Designing a minibinder against a type II secretion system F family protein

The target is a type II secretion system F family protein from Latilactobacillus sakei, possibly one domain of it.

Target sequence: MYKLRQQAQFYADFLQLLGRLLENGFSLQQAFAFLPIVFPKQRQWLNQVNQALEKGDSLAVSLAHVDFPTDYVGQIELTELQGNLGQCLWHLGQIQSIRQKRRREIRGVLAYPLFLLAFLGA

Starting binder sequence: DDDEEELIEELEELIEEAKEAVSDGDTDKVKKIMKKIARILLDVMDDDDDPMSEELQKEIDKTLKYLLKFFAALKKKKKSDSDD

The predicted pose of the binder on its target:
Amino acid sequence: MYKLRQQAQFYADFLQLLGRLLENGFSLQQAFAFLPIVFPKQRQWLNQVNQALEKGDSLAVSLAHVDFPTDYVGQIELTELQGNLGQCLWHLGQIQSIRQKRRREIRGVLAYPLFLLAFLGA
Amino acid sequence: DDDEEELIEELEELIEEAKEAVSDGDTDKVKKIMKKIARILLDVMDDDDDPMSEELQKEIDKTLKYLLKFFAALKKKKKSDSDD
């Protein structure tokens, strides 16, 4: 549970920050020099993506190497062809953040009744 | 409670500290300040329900443009150190 939640939150943060960096004039190379400073726990994951980028792979292909969610990879691939990568990454990060927020809300709605049942039932 | 205004003031202070560190050639201080700025930006960008104000959005974009300048300054410092 913790691993999936931490990974999903990292994906949201990663996509949002990377998208914002690109929109403000960072190259992918510059962004991937900066990201491990911000996300030290995911430094190896980020380094794997950067190694594929340095070999000339697209961002979509590079993310596929680290098993990034396939639907996001596909959308990134389409956007790379169109030239609006920063906006795509920002939007995907917002979508991912909303999904994590909805998962928290659903668990929060269920956690209080379950806590009460456990507390009172015991 | 003016949490956004406090964040804007903090970002402005860190930008000015980073400008001074770049002028002084203190690469380690620039990196530390860039890290602080990036963590603040992540907290702001990951804000849950509240849309960012126009003022905060402008400050974020301004801050990112300065980060790009700071990266350029770091490249100059690394190149100068390698000239040995």

All structures here are computer models, and every effect on binding is predicted from them rather than measured.

Round 1. What happens if the binder's third helix takes Ile60 to Ser, Asp61 to Glu and Leu64 to Ala? Prediction: the modelled interaction gets much weaker, so the starting design remains the parent sequence. In the parent, Asp61 forms a salt bridge with target Arg20, Ile60 grazes that arginine, and Leu64 rests against target Arg20 and Asn24. The variant cannot be placed reliably. Losing the leucine's bulk may hurt, but the three effects cannot be separated.

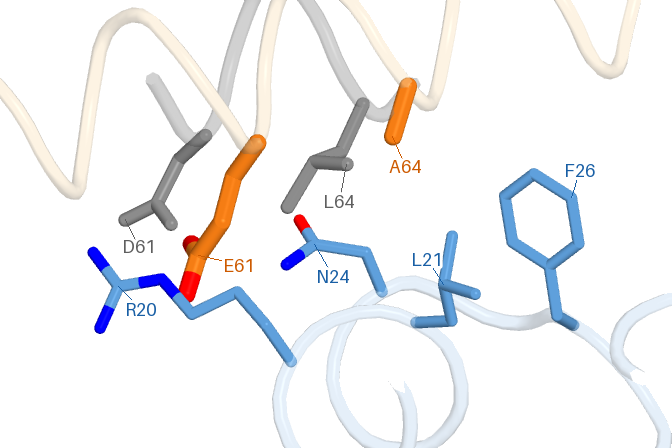
Leu64 to Ala and Asp61 to Glu, overlaid on the parent's pose near target Arg20 and Asn24, with old side chains gray, new ones orange and target residues blue. The close-ups each come from a single predicted structure, whose polar contacts are dashed; the text follows the consensus of the predictions, so the two can differ.

Round 2. How does the binder fare with Leu42 to Ile, Leu64 to Met and Leu68 to Ala? Prediction: it is a far poorer predicted binder, and the parent sequence stays. Leu42, in helix 2, normally meets target Asp13, Leu17 and Phe39. In helix 3, Leu64 meets target Arg20 and Asn24, while Leu68 covers target Gly25 and Phe26. No dependable pose emerges. All three replacements are nonpolar, which suggests that size and shape matter too.

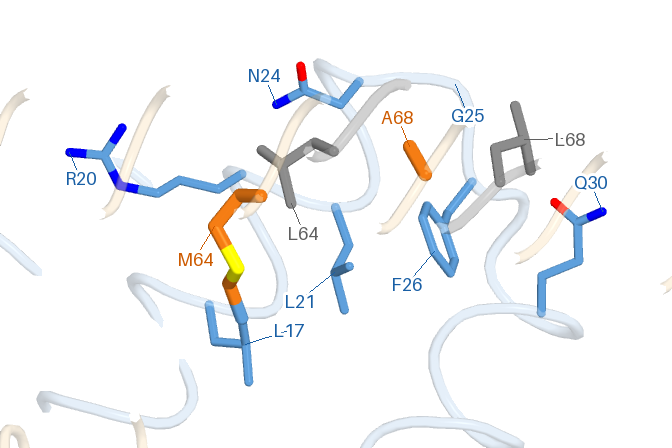
Leu64 to Met and Leu68 to Ala near target Arg20, Asn24, Gly25 and Phe26.

Round 3. What about Lys35 to Met, Asp46 to Tyr and Leu67 to Tyr? Prediction: the modelled interaction weakens sharply, and none is kept. In the parent's helix 2, Lys35 leans on target Ile37 and Asp46 hydrogen-bonds to target Gln9; in helix 3, Leu67 lies against target Phe26. Two large rings might crowd these sites, though the variant's placement is too uncertain to tell.

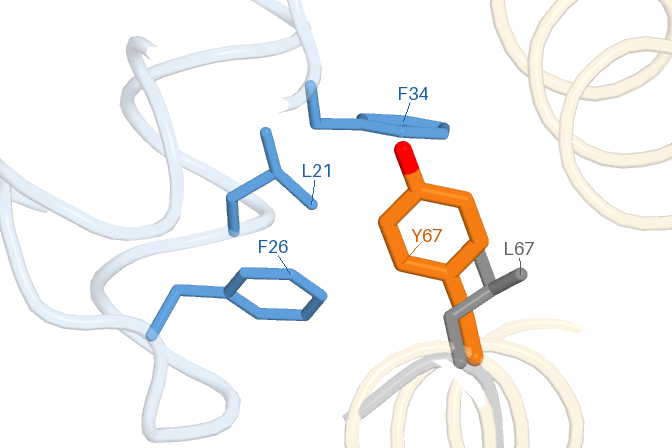
Leu67 to Tyr, overlaid on the parent's pose near target Leu21, Phe26 and Phe34.

Round 4. What does Met45 to Asp, in helix 2, do alone? Prediction: the modelled interaction gets stronger, and this becomes the parent sequence. The methionine lies against target Arg20 and Trp90, whereas the aspartate finds no consistent partner in this model. Binder Lys35 also loses target Ile37, and binder Asp61 loses its salt bridge to target Arg20. A negative charge may suit that arginine's neighbourhood, but the contacts do not explain the gain.

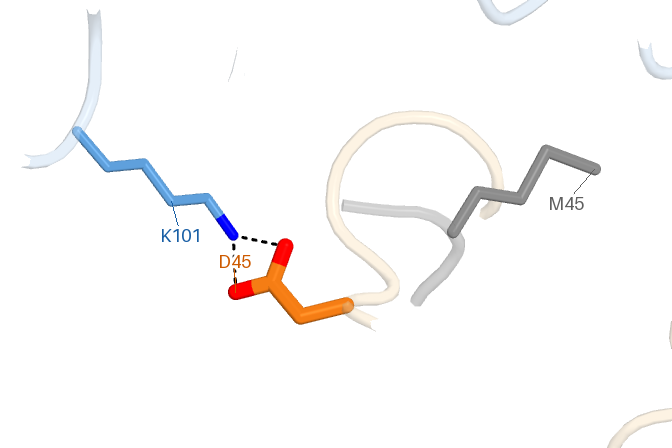
Met45 to Asp, with the old binder overlaid on the new pose and target Lys101 drawn.

Round 5. Where do Asp50 to Phe, Leu56 to Thr and Asp61 to Asn lead? Prediction: to a better predicted binder, and all three carry forward. Binder positions 50, in a loop, and 56, in helix 3, have no lasting target contact before or after. Position 61 only brushes target Asn24 with either side chain. The contacts leave this improvement unexplained.

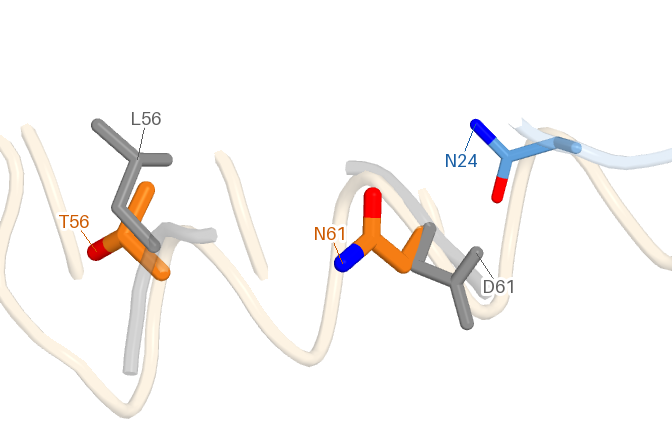
Asp61 to Asn and Leu56 to Thr, shown with target Asn24.

Round 6. What follows from Asp2 to Gln, Lys35 to Ala and Leu64 to Ile? Prediction: the modelled interaction gets weaker, so the parent sequence stands. Binder position 2, in helix 1, stays clear of the target. Position 35 trades packing against target Ile37, present again in this parent, for a light touch on target Val38. The pose shifts, moving position 64 from target Arg20 and Asn24 to Phe26 and Phe34. Some new packing appears, but binder Leu42 loses target Phe39, and binder Asp46 and Asp48 lose target Lys101. Those losses may outweigh the gains.

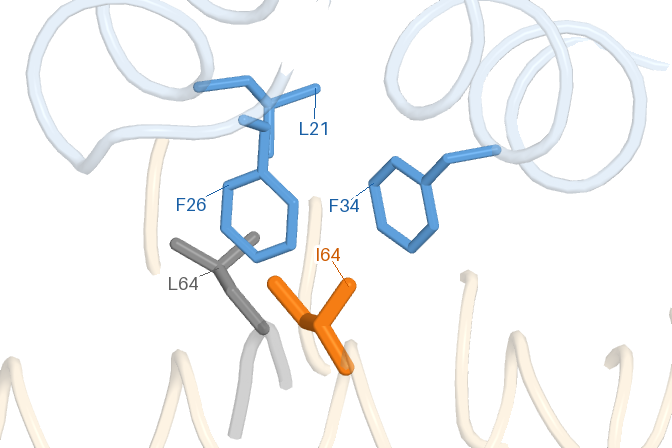
Leu64 to Ile near target Phe26 and Phe34, with the old binder overlaid on the new pose.

Round 7. How does helix 3 respond to Lys65 to Glu, Leu67 to Glu and Leu68 to Phe? Prediction: the variant is a much poorer predicted binder and is dropped. The parent's Lys65 skims target Asn24, and both leucines sit against target Phe26. The variant has no trustworthy pose. Putting a carboxylate against an aromatic patch is plausibly costly, though the other changes may contribute.

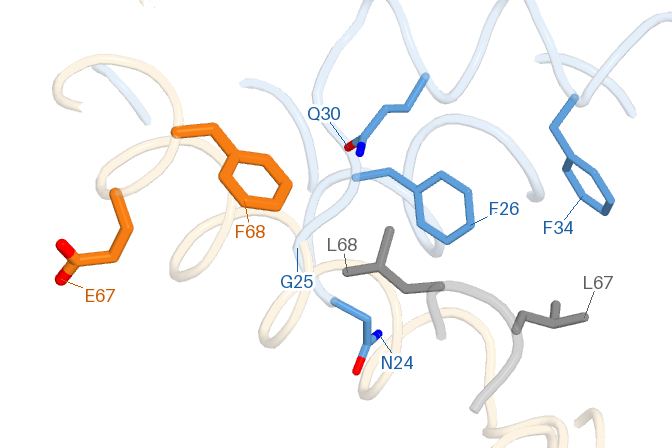
Leu68 to Phe and Leu67 to Glu, overlaid on the parent's pose near target Gly25, Phe26 and Phe34.

Round 8. And Asp46 to Asn, Asp49 to Gly and Lys78 to Glu? Prediction: the modelled interaction strengthens, giving a new parent sequence. Binder Asp46 sits close to target Asp13, a like charge. Asn46 keeps the hydrogen bond to target Ser97 and the backbone hydrogen bond with target Lys101, and adds bonds to target Asp13 and Gln16. Loop position 49 and helix 3 position 78 remain without stable contacts. Backbone hydrogen bonds also appear between binder Arg39 and target Val38, and between binder Asp45 and target Gln94. A neutral amide can replace repulsion with hydrogen bonding, a likely benefit, although this round does not isolate it.

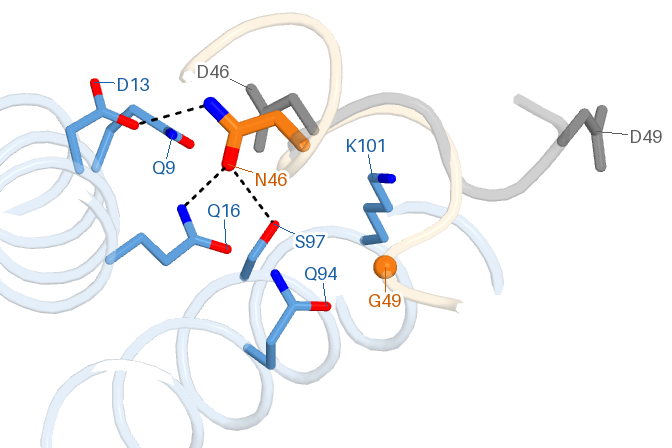
Asp46 to Asn and Asp49 to Gly near target Asp13, Gln16, Ser97 and Lys101.

Round 9. What comes of Leu42 to His, Asn46 to Asp and Leu67 to Ala? Prediction: a far weaker modelled interaction, and the parent sequence is retained. In a shifted pose, His42 hydrogen-bonds to target Asp13 but gives up the leucine's packing against target Phe39. Asp46 exchanges the amide's hydrogen bonds for a salt bridge to target Lys101, and Ala67 no longer reaches target Phe26 or Phe34. The new polar contacts apparently cannot repay what is lost.

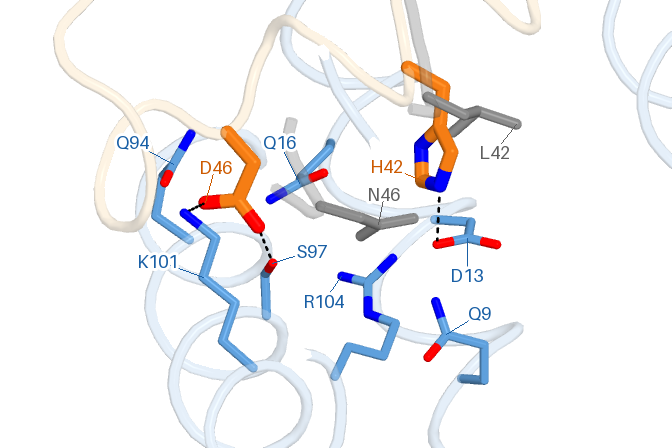
Asn46 to Asp and Leu42 to His near target Asp13 and Lys101, with the old binder overlaid on the new pose.

Round 10. What is the effect of Arg39 to Glu, Leu42 to Phe and Lys75 to Leu? Prediction: this is a far poorer predicted binder, and it is set aside. In the parent's helix 2, Arg39 bonds to the backbone of target Val38 and Leu42 fits against target Asp13 and Phe39; Lys75, in helix 3, has no regular partner. The variant yields no convincing pose. Glutamate cannot donate arginine's hydrogen bond, and phenylalanine may be too bulky.

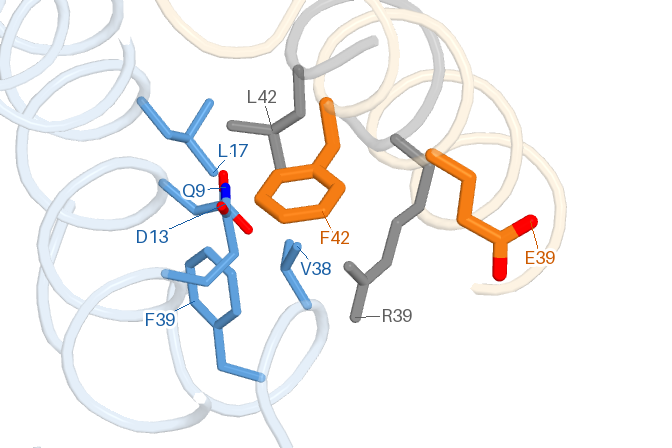
Leu42 to Phe and Arg39 to Glu, overlaid on the parent's pose near target Asp13, Val38 and Phe39.

Round 11. What if the changes are Leu42 to Asn, Asp45 to Asn and Leu64 to Arg? Prediction: the modelled interaction gets much weaker, and nothing carries forward. By now the parent's Asp45 nestles among target Gln16, Arg20 and Trp90, with a salt bridge to the arginine and a hydrogen bond to the tryptophan. The variant's position is unresolved. It removes that negative charge, makes position 42 polar and puts a positive charge where Leu64 meets target Arg20; any of these could hurt.

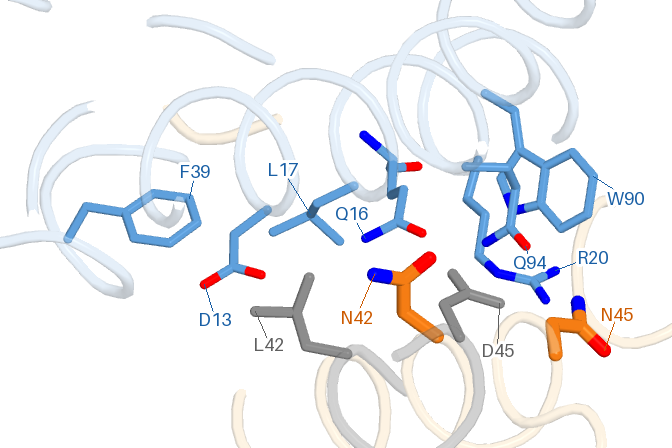
Asp45 to Asn and Leu42 to Asn, overlaid on the parent's pose near target Arg20, Phe39 and Trp90.

Round 12. How do Ala38 to Ser, Asp45 to Glu and Ile60 to Lys compare? Prediction: they make a much poorer predicted binder, leaving the parent sequence in place. With no reliable pose, the reasons are tentative. Serine brings a hydroxyl where Ala38, in helix 2, touches nonpolar target Val38. Glutamate may overshoot the aspartate's bonds to target Arg20 and Trp90, and lysine may repel that same arginine, which Ile60 only grazes.

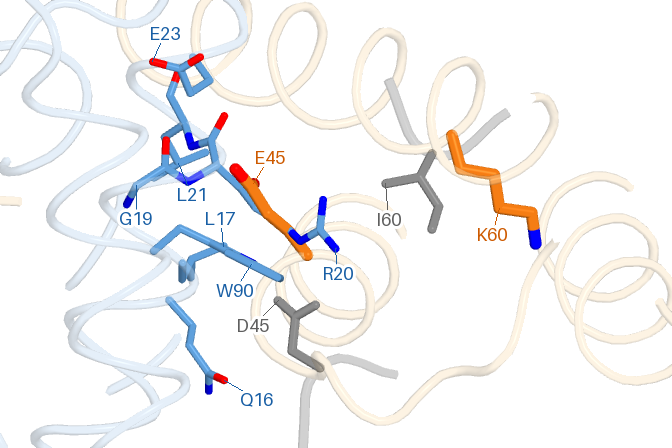
Asp45 to Glu and Ile60 to Lys, overlaid on the parent's pose near target Gln16, Arg20 and Trp90.

Round 13. What do Lys35 to Ala, Leu42 to Ile and Lys76 to Ala produce? Prediction: a better predicted binder, which becomes the parent sequence. Ile42 keeps target Asp13 and Phe39 and also reaches Leu17. Binder position 35 stays marginal, and position 76, in helix 3, stays out of contact. Binder Lys31 gains target Ile37, while binder Asn61 now packs against and hydrogen-bonds to target Asn24. Isoleucine's branching may fit this site well. Both Ile42 and Ala35 appear in earlier rejected variants, so a combined result says little about each member.

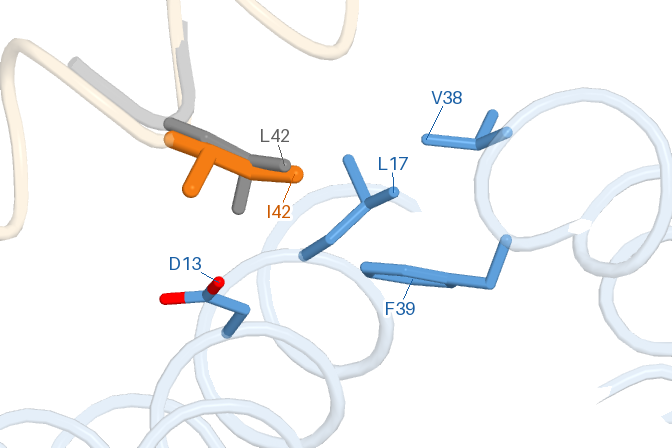
Leu42 to Ile near target Asp13, Leu17, Val38 and Phe39.

Round 14. What happens with Arg39 to Leu, Gln57 to Asp and Lys75 to Gln? Prediction: the modelled interaction is essentially unchanged, and the parent sequence stays. Arg39 now only skims target Val38 and Phe39, while Leu39 settles against that valine. Binder positions 57 and 75, in helix 3, make no persistent contact either way. These sites seem to allow some variation.

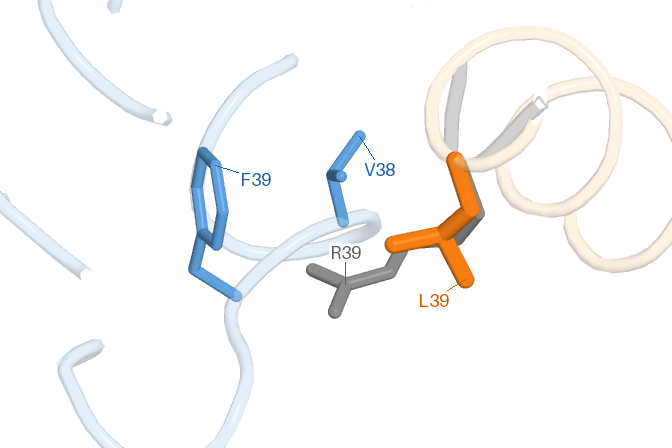
Arg39 to Leu near target Val38 and Phe39.

Round 15. What about Met34 to Val, Arg39 to Val and Ile60 to Asp? Prediction: the modelled interaction becomes far weaker, and the changes are discarded. The parent's Met34, in helix 2, lies on target Phe34, while Arg39 and Ile60 have only glancing contacts. The variant cannot be positioned with confidence. Valine may fall short of the target's ring, or Asp60 may disturb the binder's own fold.

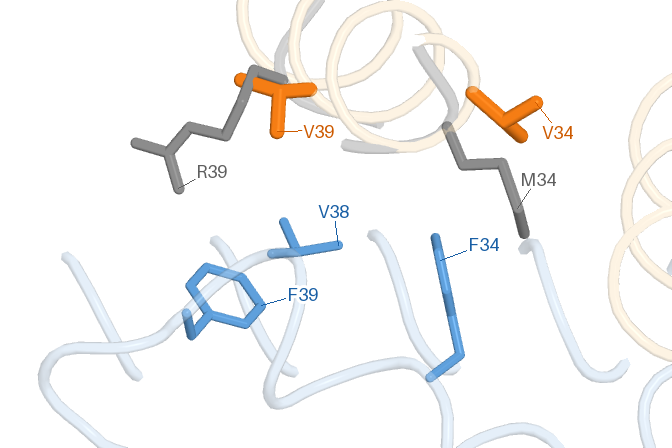
Arg39 to Val and Met34 to Val, overlaid on the parent's pose near target Phe34, Val38 and Phe39.

Round 16. What does Leu67 to Ile do by itself? Prediction: it gives a much poorer predicted binder and is not kept. Leu67 touches target Phe26 and Phe34, but Ile67 holds neither, and binder Phe71 also loses target Phe26. New contacts from binder Arg39 to target Asp13 and binder Phe71 to target Ile37 do not compensate. Leucine and isoleucine are isomers, so the loss probably reflects shape: isoleucine branches nearer the backbone.

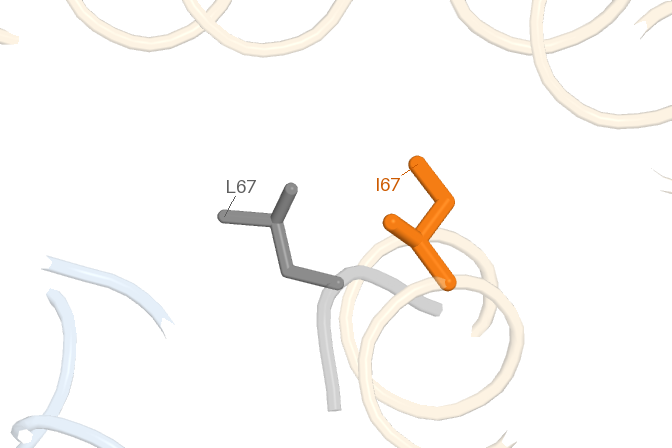
Leu67 to Ile, with the old binder overlaid on the new pose.

Round 17. How does Ile42 to Lys fare alone? Prediction: the modelled interaction weakens greatly, and the parent sequence stands. Lys42 still touches target Asp13, without forming a salt bridge, but loses target Leu17 and Phe39. Binder Ala38 also loses target Leu17, and binder Asp45 loses its packing against target Arg20 and its bond to target Trp90. Despite the nearby acid, this site appears to prefer a nonpolar side chain.

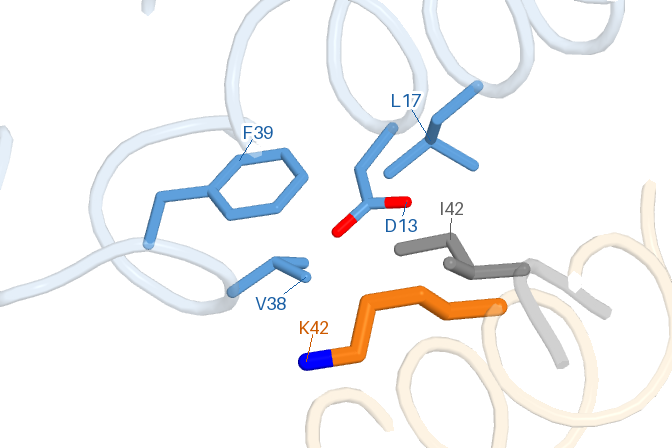
Ile42 to Lys near target Asp13, Leu17, Val38 and Phe39.

The best design comes from round 13. It is a far better predicted binder than the start, with a confidently modelled interface.

Final sequence: DDDEEELIEELEELIEEAKEAVSDGDTDKVKKIMAKIARILIDVDNDDGFPMSEETQKEINKTLKYLLKFFAALKAKEKSDSDD

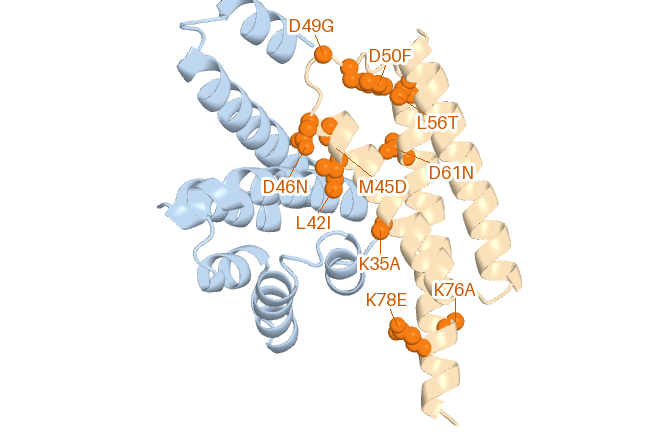
The final complex, with the target pale blue, the binder pale orange and side chains that differ from the start as orange spheres.

What, then, does this target want from a binder? The predictions favor closely fitted nonpolar side chains along two helices. In binder helix 2, Met34, a small Ala38 and a branched Ile42 cover target Leu17, Phe34, Val38 and Phe39. In helix 3, Leu64 lies against target Arg20 and Asn24, while Leu67, Leu68 and Phe71 gather around target Phe26.

Around that core, they favor matched polar partners: binder Asp45 for target Arg20 and Trp90, neutral Asn46 for target Asp13, Gln16 and Ser97, Asp48 for target Lys101, and Asn61 and Lys65 for target Asn24.

Single changes give the clearest evidence, favoring aspartate over methionine at binder position 45 and arguing against lysine at 42 and isoleucine at 67. Less certainly, the combined changes argue against shrinking, enlarging or charging the core leucines, and against an acid at binder position 46, beside target Asp13.